# Designing a nanobody against a DUF2283 protein

The target was a small bacterial protein containing a DUF2283 domain, and the binder was a nanobody.

Target sequence: MKITYDSQADALYIGLRDTQAHDNVDIEEGVSADLDTAGHVIGFEILDASKRLTPAELHSLHVENLTILPGDEAARVP

Starting nanobody: DVQLQASGGGSVQAGGSLRLSCVASQNISIFSLVGWYRQVPGSQRERVALIGSRRIDYAGSVEGRFTISRDNAKNSIYLQMNNLKPEDSAVYYCRARNQLAYWGQGTQVTVSS

Computed backbone of the complex, before any changes:
């Protein structure tokens, strides 16, 4: 799972699978899902991310109840 | 690698019209979302219009005045801008993405009162 932020678009992307999206559908204003050819969600885009999250939330990632892999990059980024 | 070339900017009087074009170096049908952003100096880029396979999204400040379209056969994305206002003056950038996003070079739009 890969999380990226396009600071020029103010767009947060949460990639669940590293594959090509075939389609994009609205969830709500500024929030959409990318789908594969079978209709499964492979990623989410959140527009106006700095208007939805506090600066602390935008600059950090908190992962709970993860029981494997110490290399999970879910750690908070200052 | 994807290259995007934006064009069609210029100077017009308030109330005028311009049509922006963005040509991709590859087939734009591979992108799940394409569109236009604009930027004034000192600010972040502002969403203007987005178009996917089945949806179109406009910023409230341009709805009813701007129309986005795409022509997959020409690998092109268009923005028809009508009833232009001085506050529409900005550098306009096209953006195309699948999971990874690509930006075009900007094209300047200047609207004088």
């Amino acid at each position: 799972m890969k999380i990226t932020y396009d600071s020029q678009a103010d767009a947060l992307y949460i990639g669940l699978r590293d594959t090509q999206a075939h389609d994009n559908v609205d969830i709500e204003e500024g929030v959409s899902a990318d789908l594969d050819t079978a209709g499964h969600v492979i990623g989410f885009e959140i527009l106006d991310a700095s208007k939805r999250l506090t600066p602390a939330e935008l600059h950090s990632l908190h992962v709970e109840n993860l029981t494997i892999l110490p290399g999970d990059e879910a750690a908070r980024v200052p | 690698d994807v290259q995007l070339q934006a064009s069609g900017g210029g100077s017009v009087q308030a109330g005028g019209s311009l049509r922006l074009s963005c040509v991709a170096s590859q087939n734009i049908s591979i992108f799940s979302l394409v569109g236009w952003y604009r930027q004034v100096p000192g600010s972040q880029r502002e969403r203007v219009a987005l178009i996917g396979s089945r949806r179109i999204d406009y910023a409230g400040s341009v709805e009813g005045r701007f129309t986005i379209s795409r022509d997959n056969a020409k690998n092109s994305i268009y923005l028809q801008m009508n009833n232009l206002k001085p506050e529409d003056s900005a550098v306009y950038y096209c953006r195309a993405r699948n999971q990874l996003a690509y930006w075009g070079q900007g094209t300047q739009v200047t609207v004088s009162s």

The target's site combined acidic strand residues (Asp6, Asp23, Asp26, Asp34 and Glu45), nonpolar surface at Tyr13 and Leu47, and loops around Ala9 and Gln20. Structures and binding outcomes alike came from computation rather than experiment.

Each step changed the nanobody and compared it with the parent, the best design up to that point. Residues are the nanobody's unless assigned to the target, and numbering runs sequentially along each chain instead of following an antibody scheme.

## The CDR1 and CDR2 edge

Step 1 combined p.Phe31Tyr and p.Ser32Trp in CDR1 with p.Ser53Gly in CDR2. Phe31 had no steady contact, while Ser32 hydrogen-bonded to target Asp34 and Ser53 to target Asp23. The changes were predicted to make binding stronger, and this design became the parent.

Tyr31 packed against target His22 and Asp23, Trp32 only grazed target Gln20, and Gly53 made no lasting contact. In the framework, Arg47 gained packing on target Leu47, and Gln44 lost a hydrogen bond. The tyrosine's packing may have helped, but no single change could take the credit.

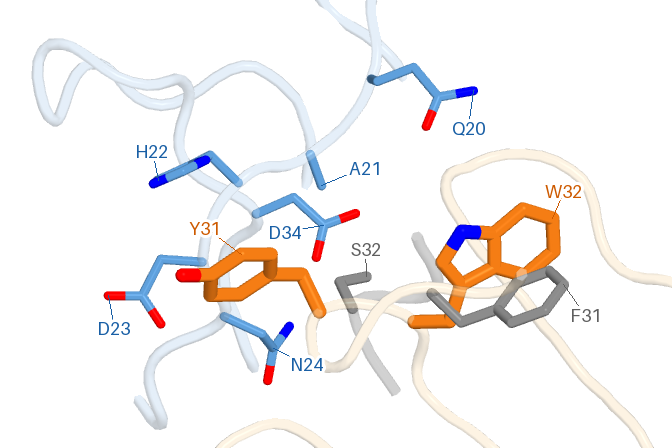
The changes p.Ser32Trp and p.Phe31Tyr near target Gln20 to Asn24 and Asp34, with old side chains gray, new ones orange and target residues blue. In every panel, a dashed line is a polar contact in that particular model; the discussion ignores those that don't recur across predictions.

## CDR3 and the acidic strands

Step 2 introduced p.Arg95Tyr in CDR3. Arg95 formed salt bridges with target Asp6 and Glu45 and packed on target Ala9. In the prediction, the tyrosine variant greatly underperformed the parent. It had no reliable placement on the target, probably because a neutral ring could not replace a positive charge between acidic side chains.

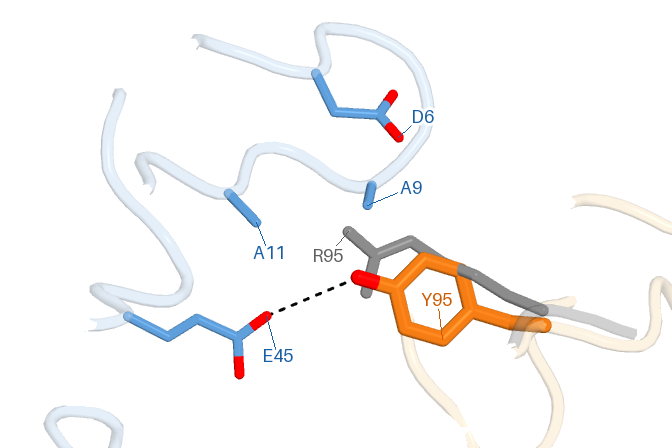
The change p.Arg95Tyr with target Asp6, Ala9, Ala11 and Glu45.

Step 3 combined p.Arg55Lys, p.Arg95His and p.Arg97Leu. Arg55, in CDR2, paired with target Asp26 and hydrogen-bonded to target Asn24. Arg95 bridged target Asp6 and Glu45, while Arg97 paired with target Asp34 and Glu45 and lay against target Tyr13. The changes seemed to leave predicted affinity far lower, and no dependable complex emerged. Leucine is uncharged and histidine mostly so, making lost charge pairing a likely cause.

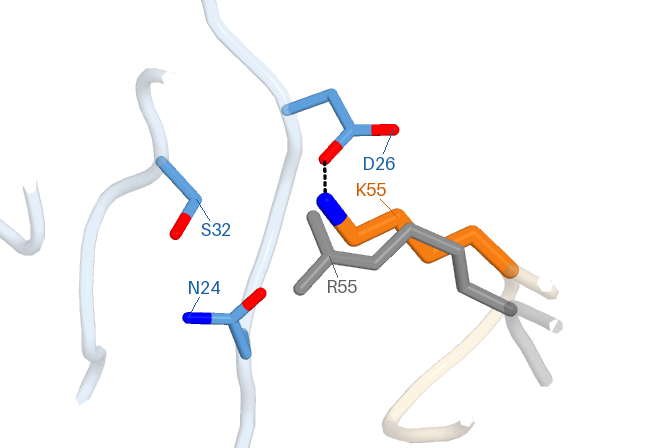
The change p.Arg55Lys with target Asn24, Asp26 and Ser32.

Step 4 made p.Asn98Leu. This CDR3 asparagine packed on target Gln20 and Ala21 and hydrogen-bonded to the latter's backbone. After the change, predicted affinity was about the same, and the parent was kept. Leu98 still touched target Ala21, and Gln99 took up a hydrogen bond to that backbone while giving up contacts with target Tyr13 and Arg17. The loop apparently traded contacts for others of similar worth.

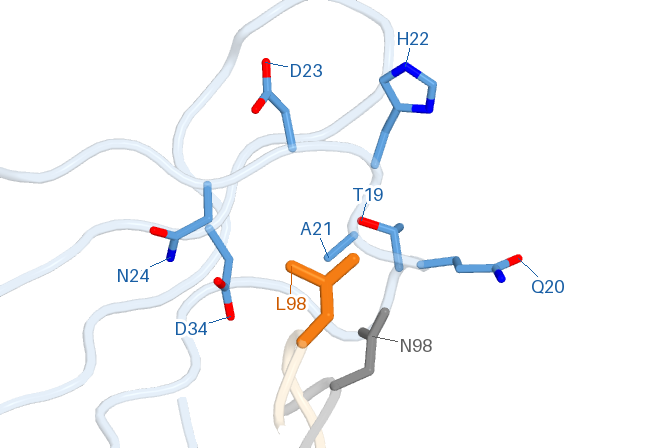
The change p.Asn98Leu with target Thr19 to Asn24 and Asp34.

Step 5 introduced p.Arg97Ser, replacing the side chain that reached target Tyr13, Asp34 and Glu45. This was predicted to make binding far weaker, and the variant could not be positioned with confidence. Short and neutral, serine presumably supplied neither the charge for the acids nor the length to lie along the tyrosine.

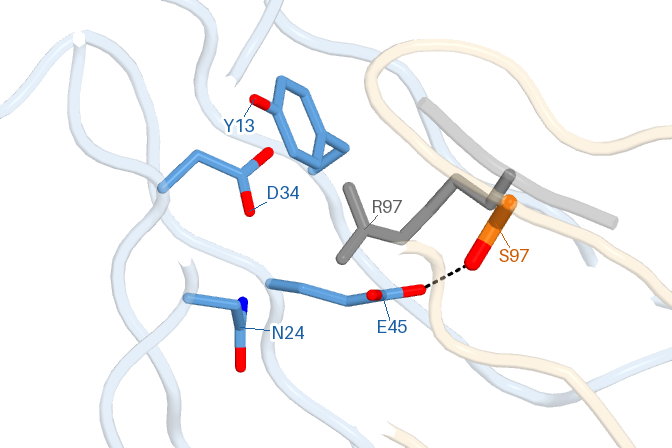
The change p.Arg97Ser with target Tyr13, Asn24, Asp34 and Glu45.

## Position 32 and the surrounding loops

Step 6 made p.Trp32Ser, restoring the starting residue where tryptophan had only brushed target Gln20. The serine variant outperformed the parent in predicted binding by a wide margin and became the new parent.

Ser32 itself lay only lightly against target Ala21, Asn24 and Asp34, but the nanobody shifted. The backbones of Gln26 and Asn27 now hydrogen-bonded to target Gln20, and Ser29 to the backbone of target Ala21. Arg97 lost its salt bridge to target Asp34, and Asn98 its bond to target Ala21. The bulky indole had probably kept CDR1 from settling against the target loop, so the gain in step 1 seems to have come despite it.

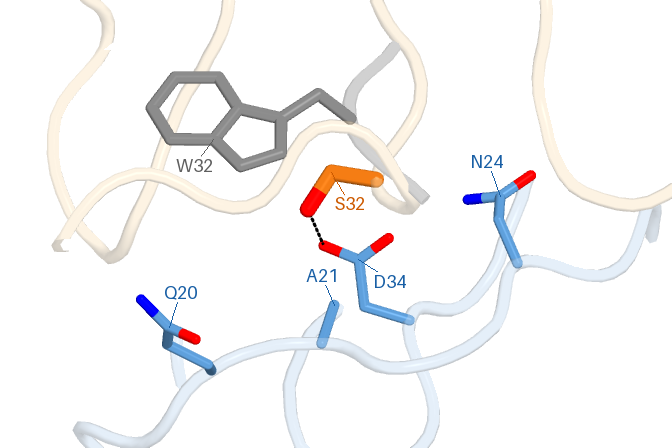
The change p.Trp32Ser with target Gln20, Ala21, Asn24 and Asp34.

Step 7 combined p.Arg55Lys, p.Arg97Ile and p.Gln99Gly. Arg55 paired with target Asp26, and Arg97 with target Glu45 while packing on target Tyr13. Gln99 rested on target Gly15 and Asp18 and hydrogen-bonded to the backbone of target Arg17. Modelled affinity appeared far lower, with no trustworthy binding arrangement. Losing Arg97 could have sufficed, given step 5, although glycine also removed the Gln99 side chain.

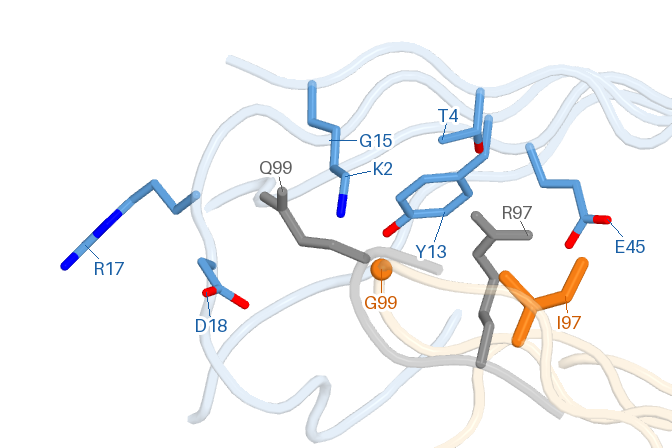
The changes p.Gln99Gly and p.Arg97Ile with target residues including Tyr13, Gly15, Arg17, Asp18 and Glu45.

Step 8 brought together p.Gln26Tyr, p.Ser32Asp and p.Asn98Ser. Gln26 bonded to target Gln20 through its backbone, Ser32 sat loosely by target Ala21, Asn24 and Asp34, and Asn98 grazed target Tyr13. After these changes, predicted affinity was far lower, and the nanobody's placement was uncertain. Repulsion between Asp32 and target Asp34 was plausible, but the change was not tested alone.

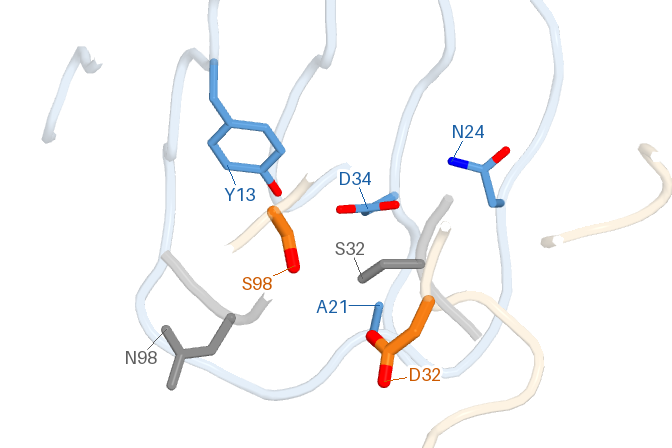
The changes p.Ser32Asp and p.Asn98Ser, overlaid on the parent's pose, with target Tyr13, Ala21, Asn24 and Asp34.

## The basic side chains and CDR2

Step 9 made p.Arg54Lys in CDR2, where the arginine had only a glancing contact with target Asn24. The change made little difference to predicted binding, and the parent stayed. Lys54 grazed the same residue. With no salt bridge to maintain in this pose, the position apparently accepted either basic side chain.

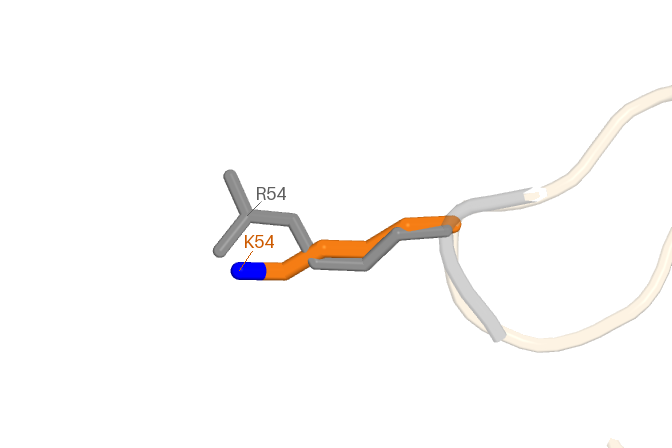
The change p.Arg54Lys, with no target residue near enough to be drawn.

Step 10 tested p.Arg97Leu alone, replacing the arginine that lay on target Tyr13 and paired with target Glu45. The variant fell far short of the parent in predicted binding. Leu97 packed on target Ala11 instead, and Leu33 gained contacts with target Asn24 and Glu45. The bond from Gln26 to target Gln20 was lost, as was packing by Arg47 and Arg95. Hydrophobic contact seemed a poor substitute for the arginine's charge and reach.

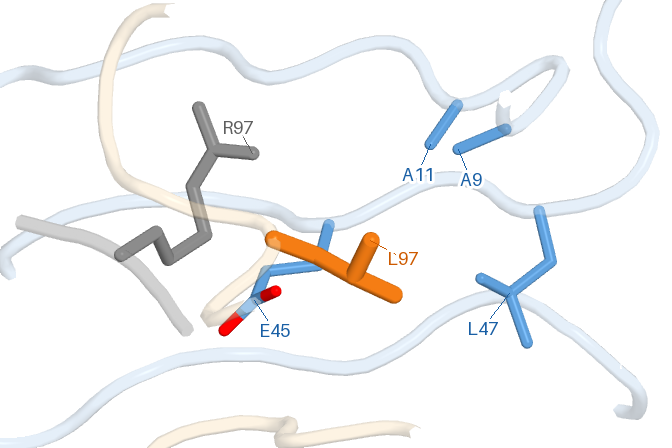
The change p.Arg97Leu with target Ala9, Ala11, Glu45 and Leu47, the parent overlaid on the new pose.

Step 11 combined p.Ser32Thr, p.Arg55Ala and p.Arg95Lys. Ser32 touched the target lightly, Arg55 paired with target Asp26, and Arg95 bridged target Asp6 and Glu45. The changes seemed to leave computed affinity far lower, and no convincing complex formed. Alanine could not pair with an acid, and lysine lacked the broad guanidinium group that suits bridging carboxylates. Either loss, or added bulk at position 32, might have been responsible.

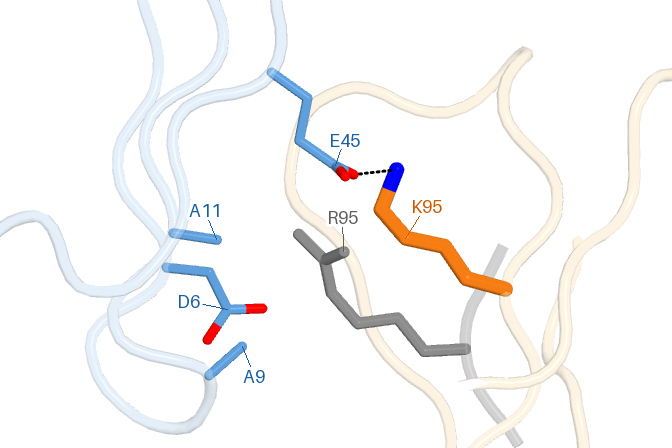
The change p.Arg95Lys with target Asp6, Ala9, Ala11 and Glu45.

Step 12 introduced p.Ile28Val, p.Gly53Asp and p.Arg97Lys. Ile28 brushed target Gln20, Gly53 shared a backbone-to-backbone hydrogen bond with target Asn24, and Arg97 engaged target Tyr13 and Glu45. After the changes, predicted affinity was far lower.

The nanobody shifted, Val28 made no steady contact, and Asp53 lay close to the like charge of target Asp23. Lys97 still packed on target Tyr13 but paired with target Asp34. Gln26, Ser29 and Leu33 also lost contacts. Repulsion and the altered salt bridge may both have contributed.

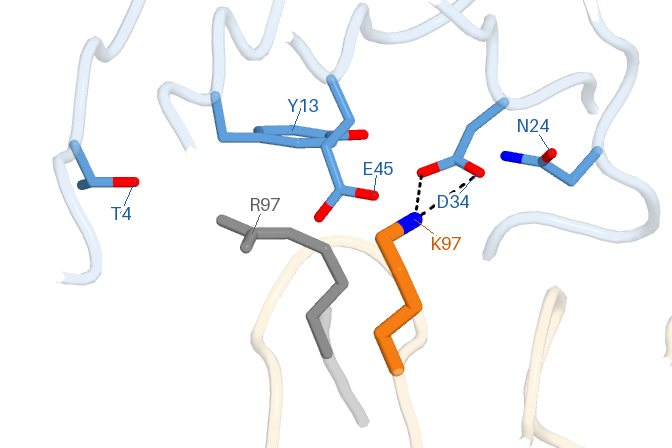
The change p.Arg97Lys with target Thr4, Tyr13, Asn24, Asp34 and Glu45.

Step 13 combined p.Tyr31Asp, p.Leu50Val and p.Gly53Ala. Tyr31 packed on target His22, Leu50 grazed target Leu47, and Gly53 bonded to the backbone of target Asn24. The changes were predicted to weaken binding greatly, leaving no credible pose. Aspartate replaced an aromatic ring with negative charge near an acidic surface, and alanine may have crowded the backbone contact, but these effects could not be separated.

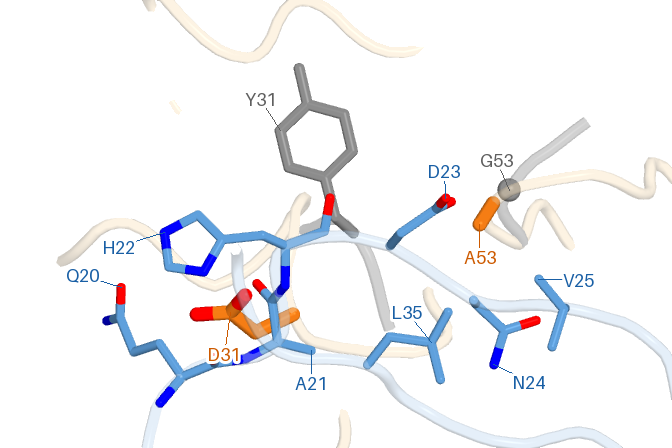
The changes p.Tyr31Asp and p.Gly53Ala, overlaid on the parent's pose, with target Gln20 to Val25 and Leu35.

## CDR1, CDR3 and the target's Gln20 loop

Step 14 made p.Ile28Tyr at a CDR1 residue that only skimmed target Gln20. The variant performed far below the parent in the binding prediction. Tyr28 found no steady partner, and Gln26, Asn27 and Ser29 lost their hydrogen bonds to the target loop. New packing by Ile30 and a renewed salt bridge from Arg97 to target Asp34 did not compensate. Ile28 may have mattered mainly by shaping CDR1.

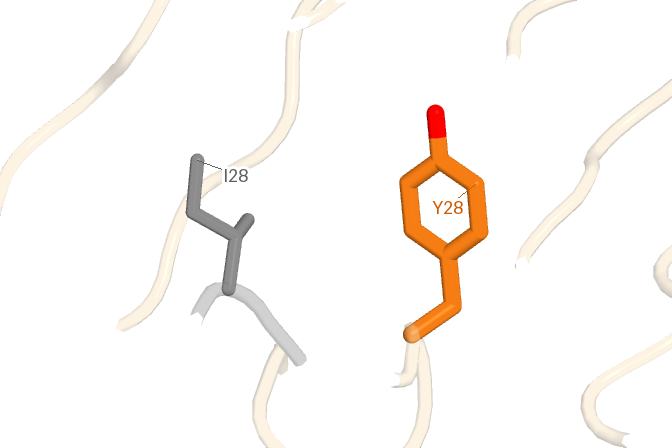
The change p.Ile28Tyr, with the parent overlaid on the new pose and no target residue near enough to be drawn.

Step 15 combined p.Leu33Ile, p.Gly53Ser and p.Gln99Phe. Leu33 packed on target Leu47, Gly53 bonded to the backbone of target Asn24, and Gln99 contacted target Gly15, Arg17 and Asp18. Predicted affinity appeared to end up far lower.

Each new residue found a partner on the target: Ile33 packed on Asn24, Ser53 hydrogen-bonded to Asp23, and Phe99 lay against Lys2, Thr4 and Tyr13. However, the nanobody's Gln26, Asn27 and Ser29 again lost their hydrogen bonds, which probably outweighed those gains.

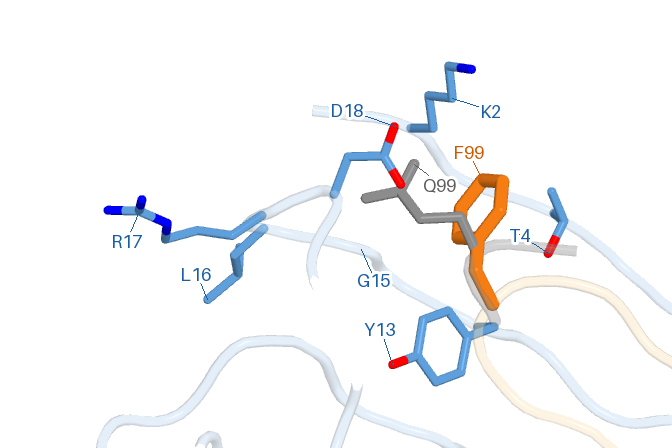
The change p.Gln99Phe with target Lys2, Thr4, Tyr13 and Gly15 to Asp18.

Step 16 introduced p.Ser29Val. Ser29 packed on target Ala21 and hydrogen-bonded to its backbone. After the change, predicted affinity was lower. Val29 had no stable contact, Gln26 lost its bond to target Gln20, and Gln99 left target Gly15, although Ala101 gained packing on target Asp6. The small serine and its hydroxyl probably helped hold the loops together.

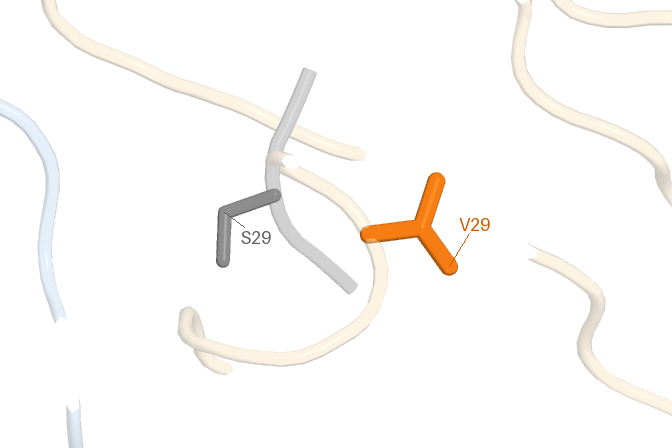
The change p.Ser29Val, with the parent overlaid on the new pose and no target residue near enough to be drawn.

Step 17 combined p.Gly52Ser, p.Arg95Phe and p.Asn98His. Gly52 and Asn98 lightly touched target Asn24 and Tyr13, respectively, while Arg95 bridged target Asp6 and Glu45. The changes were predicted to make binding far weaker, and no reliable pose was found. As in step 2, a neutral ring at position 95 was the likeliest cause, though here it had company.

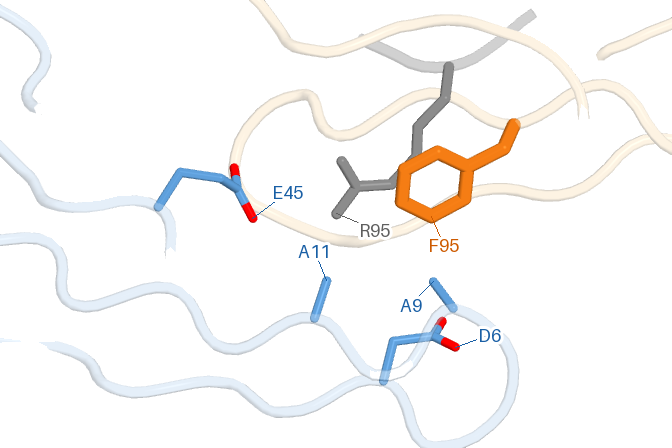
The change p.Arg95Phe with target Asp6, Ala9, Ala11 and Glu45.

Step 18 made p.Ser29Pro, replacing the serine that bonded to the backbone of target Ala21. The variant greatly underperformed the parent in modelled binding. Pro29 packed on target Gln20, but Gln26 and Asn27 lost their bonds to that residue, and Leu33 left target Leu47. Arg97 and Gln99 gained contacts without making up the difference. Like valine, proline lacked a hydroxyl, and its rigid ring may also have distorted CDR1.

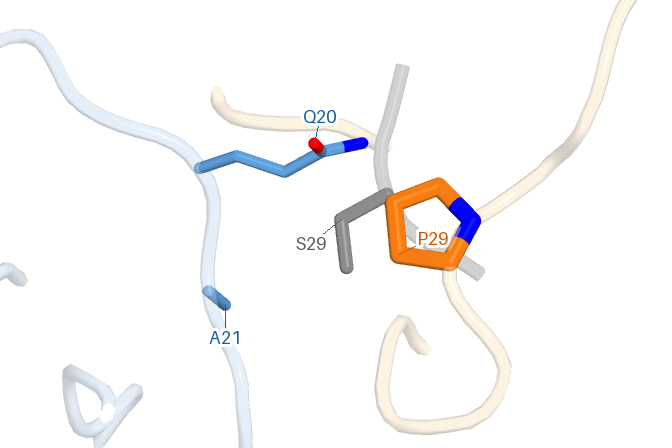
The change p.Ser29Pro with target Gln20 and Ala21.

## The interface as a whole

The best design was the product of step 6, which differed from the start only by p.Phe31Tyr and p.Ser53Gly. It was predicted to bind far better than the starting nanobody, with moderate confidence in the modelled interface.

Final nanobody: DVQLQASGGGSVQAGGSLRLSCVASQNISIYSLVGWYRQVPGSQRERVALIGGRRIDYAGSVEGRFTISRDNAKNSIYLQMNNLKPEDSAVYYCRARNQLAYWGQGTQVTVSS

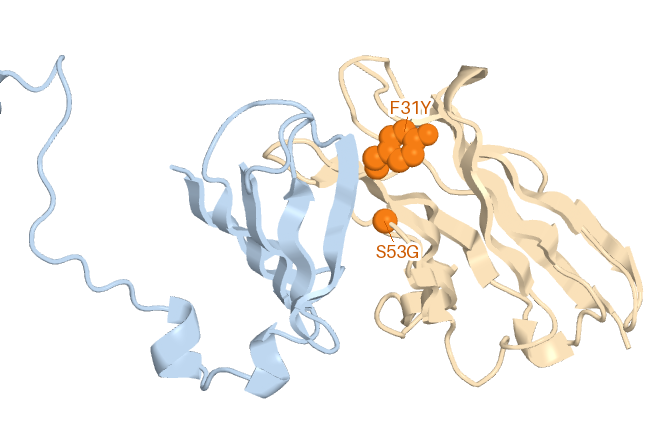
The final complex, with the target pale blue, the nanobody pale orange and side chains that differ from the start as orange spheres.

The predictions favored long, positive side chains against the target's acidic strands. Arg95 bridged target Asp6 and Glu45, and Arg97 paired with target Glu45 while covering target Tyr13. Arg55 paired with target Asp26, though it was never changed alone. Framework Tyr37, Arg45 and Trp103 covered the target's Asp6 to Ala9 region, and Arg47 met target Leu47 and Asp48; these positions were not varied.

The predictions also favored a CDR1 seated closely against target Gln20 and Ala21, with backbone hydrogen bonds from positions 26 and 27, isoleucine at 28 and small serines at 29 and 32. The best design had an aromatic Tyr31 on target His22, a hydrophobic Leu33 on target Leu47, Gly53 against the backbone of target Asn24, and a polar Gln99 at the backbone of target Arg17. Positions 54 and 98 each tolerated the single change tried there.

They disfavored neutral residues at 95 or 97, large rings at 28 or 32, and valine or proline at 29. Added aspartates near the target's acids were also suspect, though tried only in combinations. New side-chain contacts did not improve predicted binding when they came at the cost of CDR1's hydrogen bonds.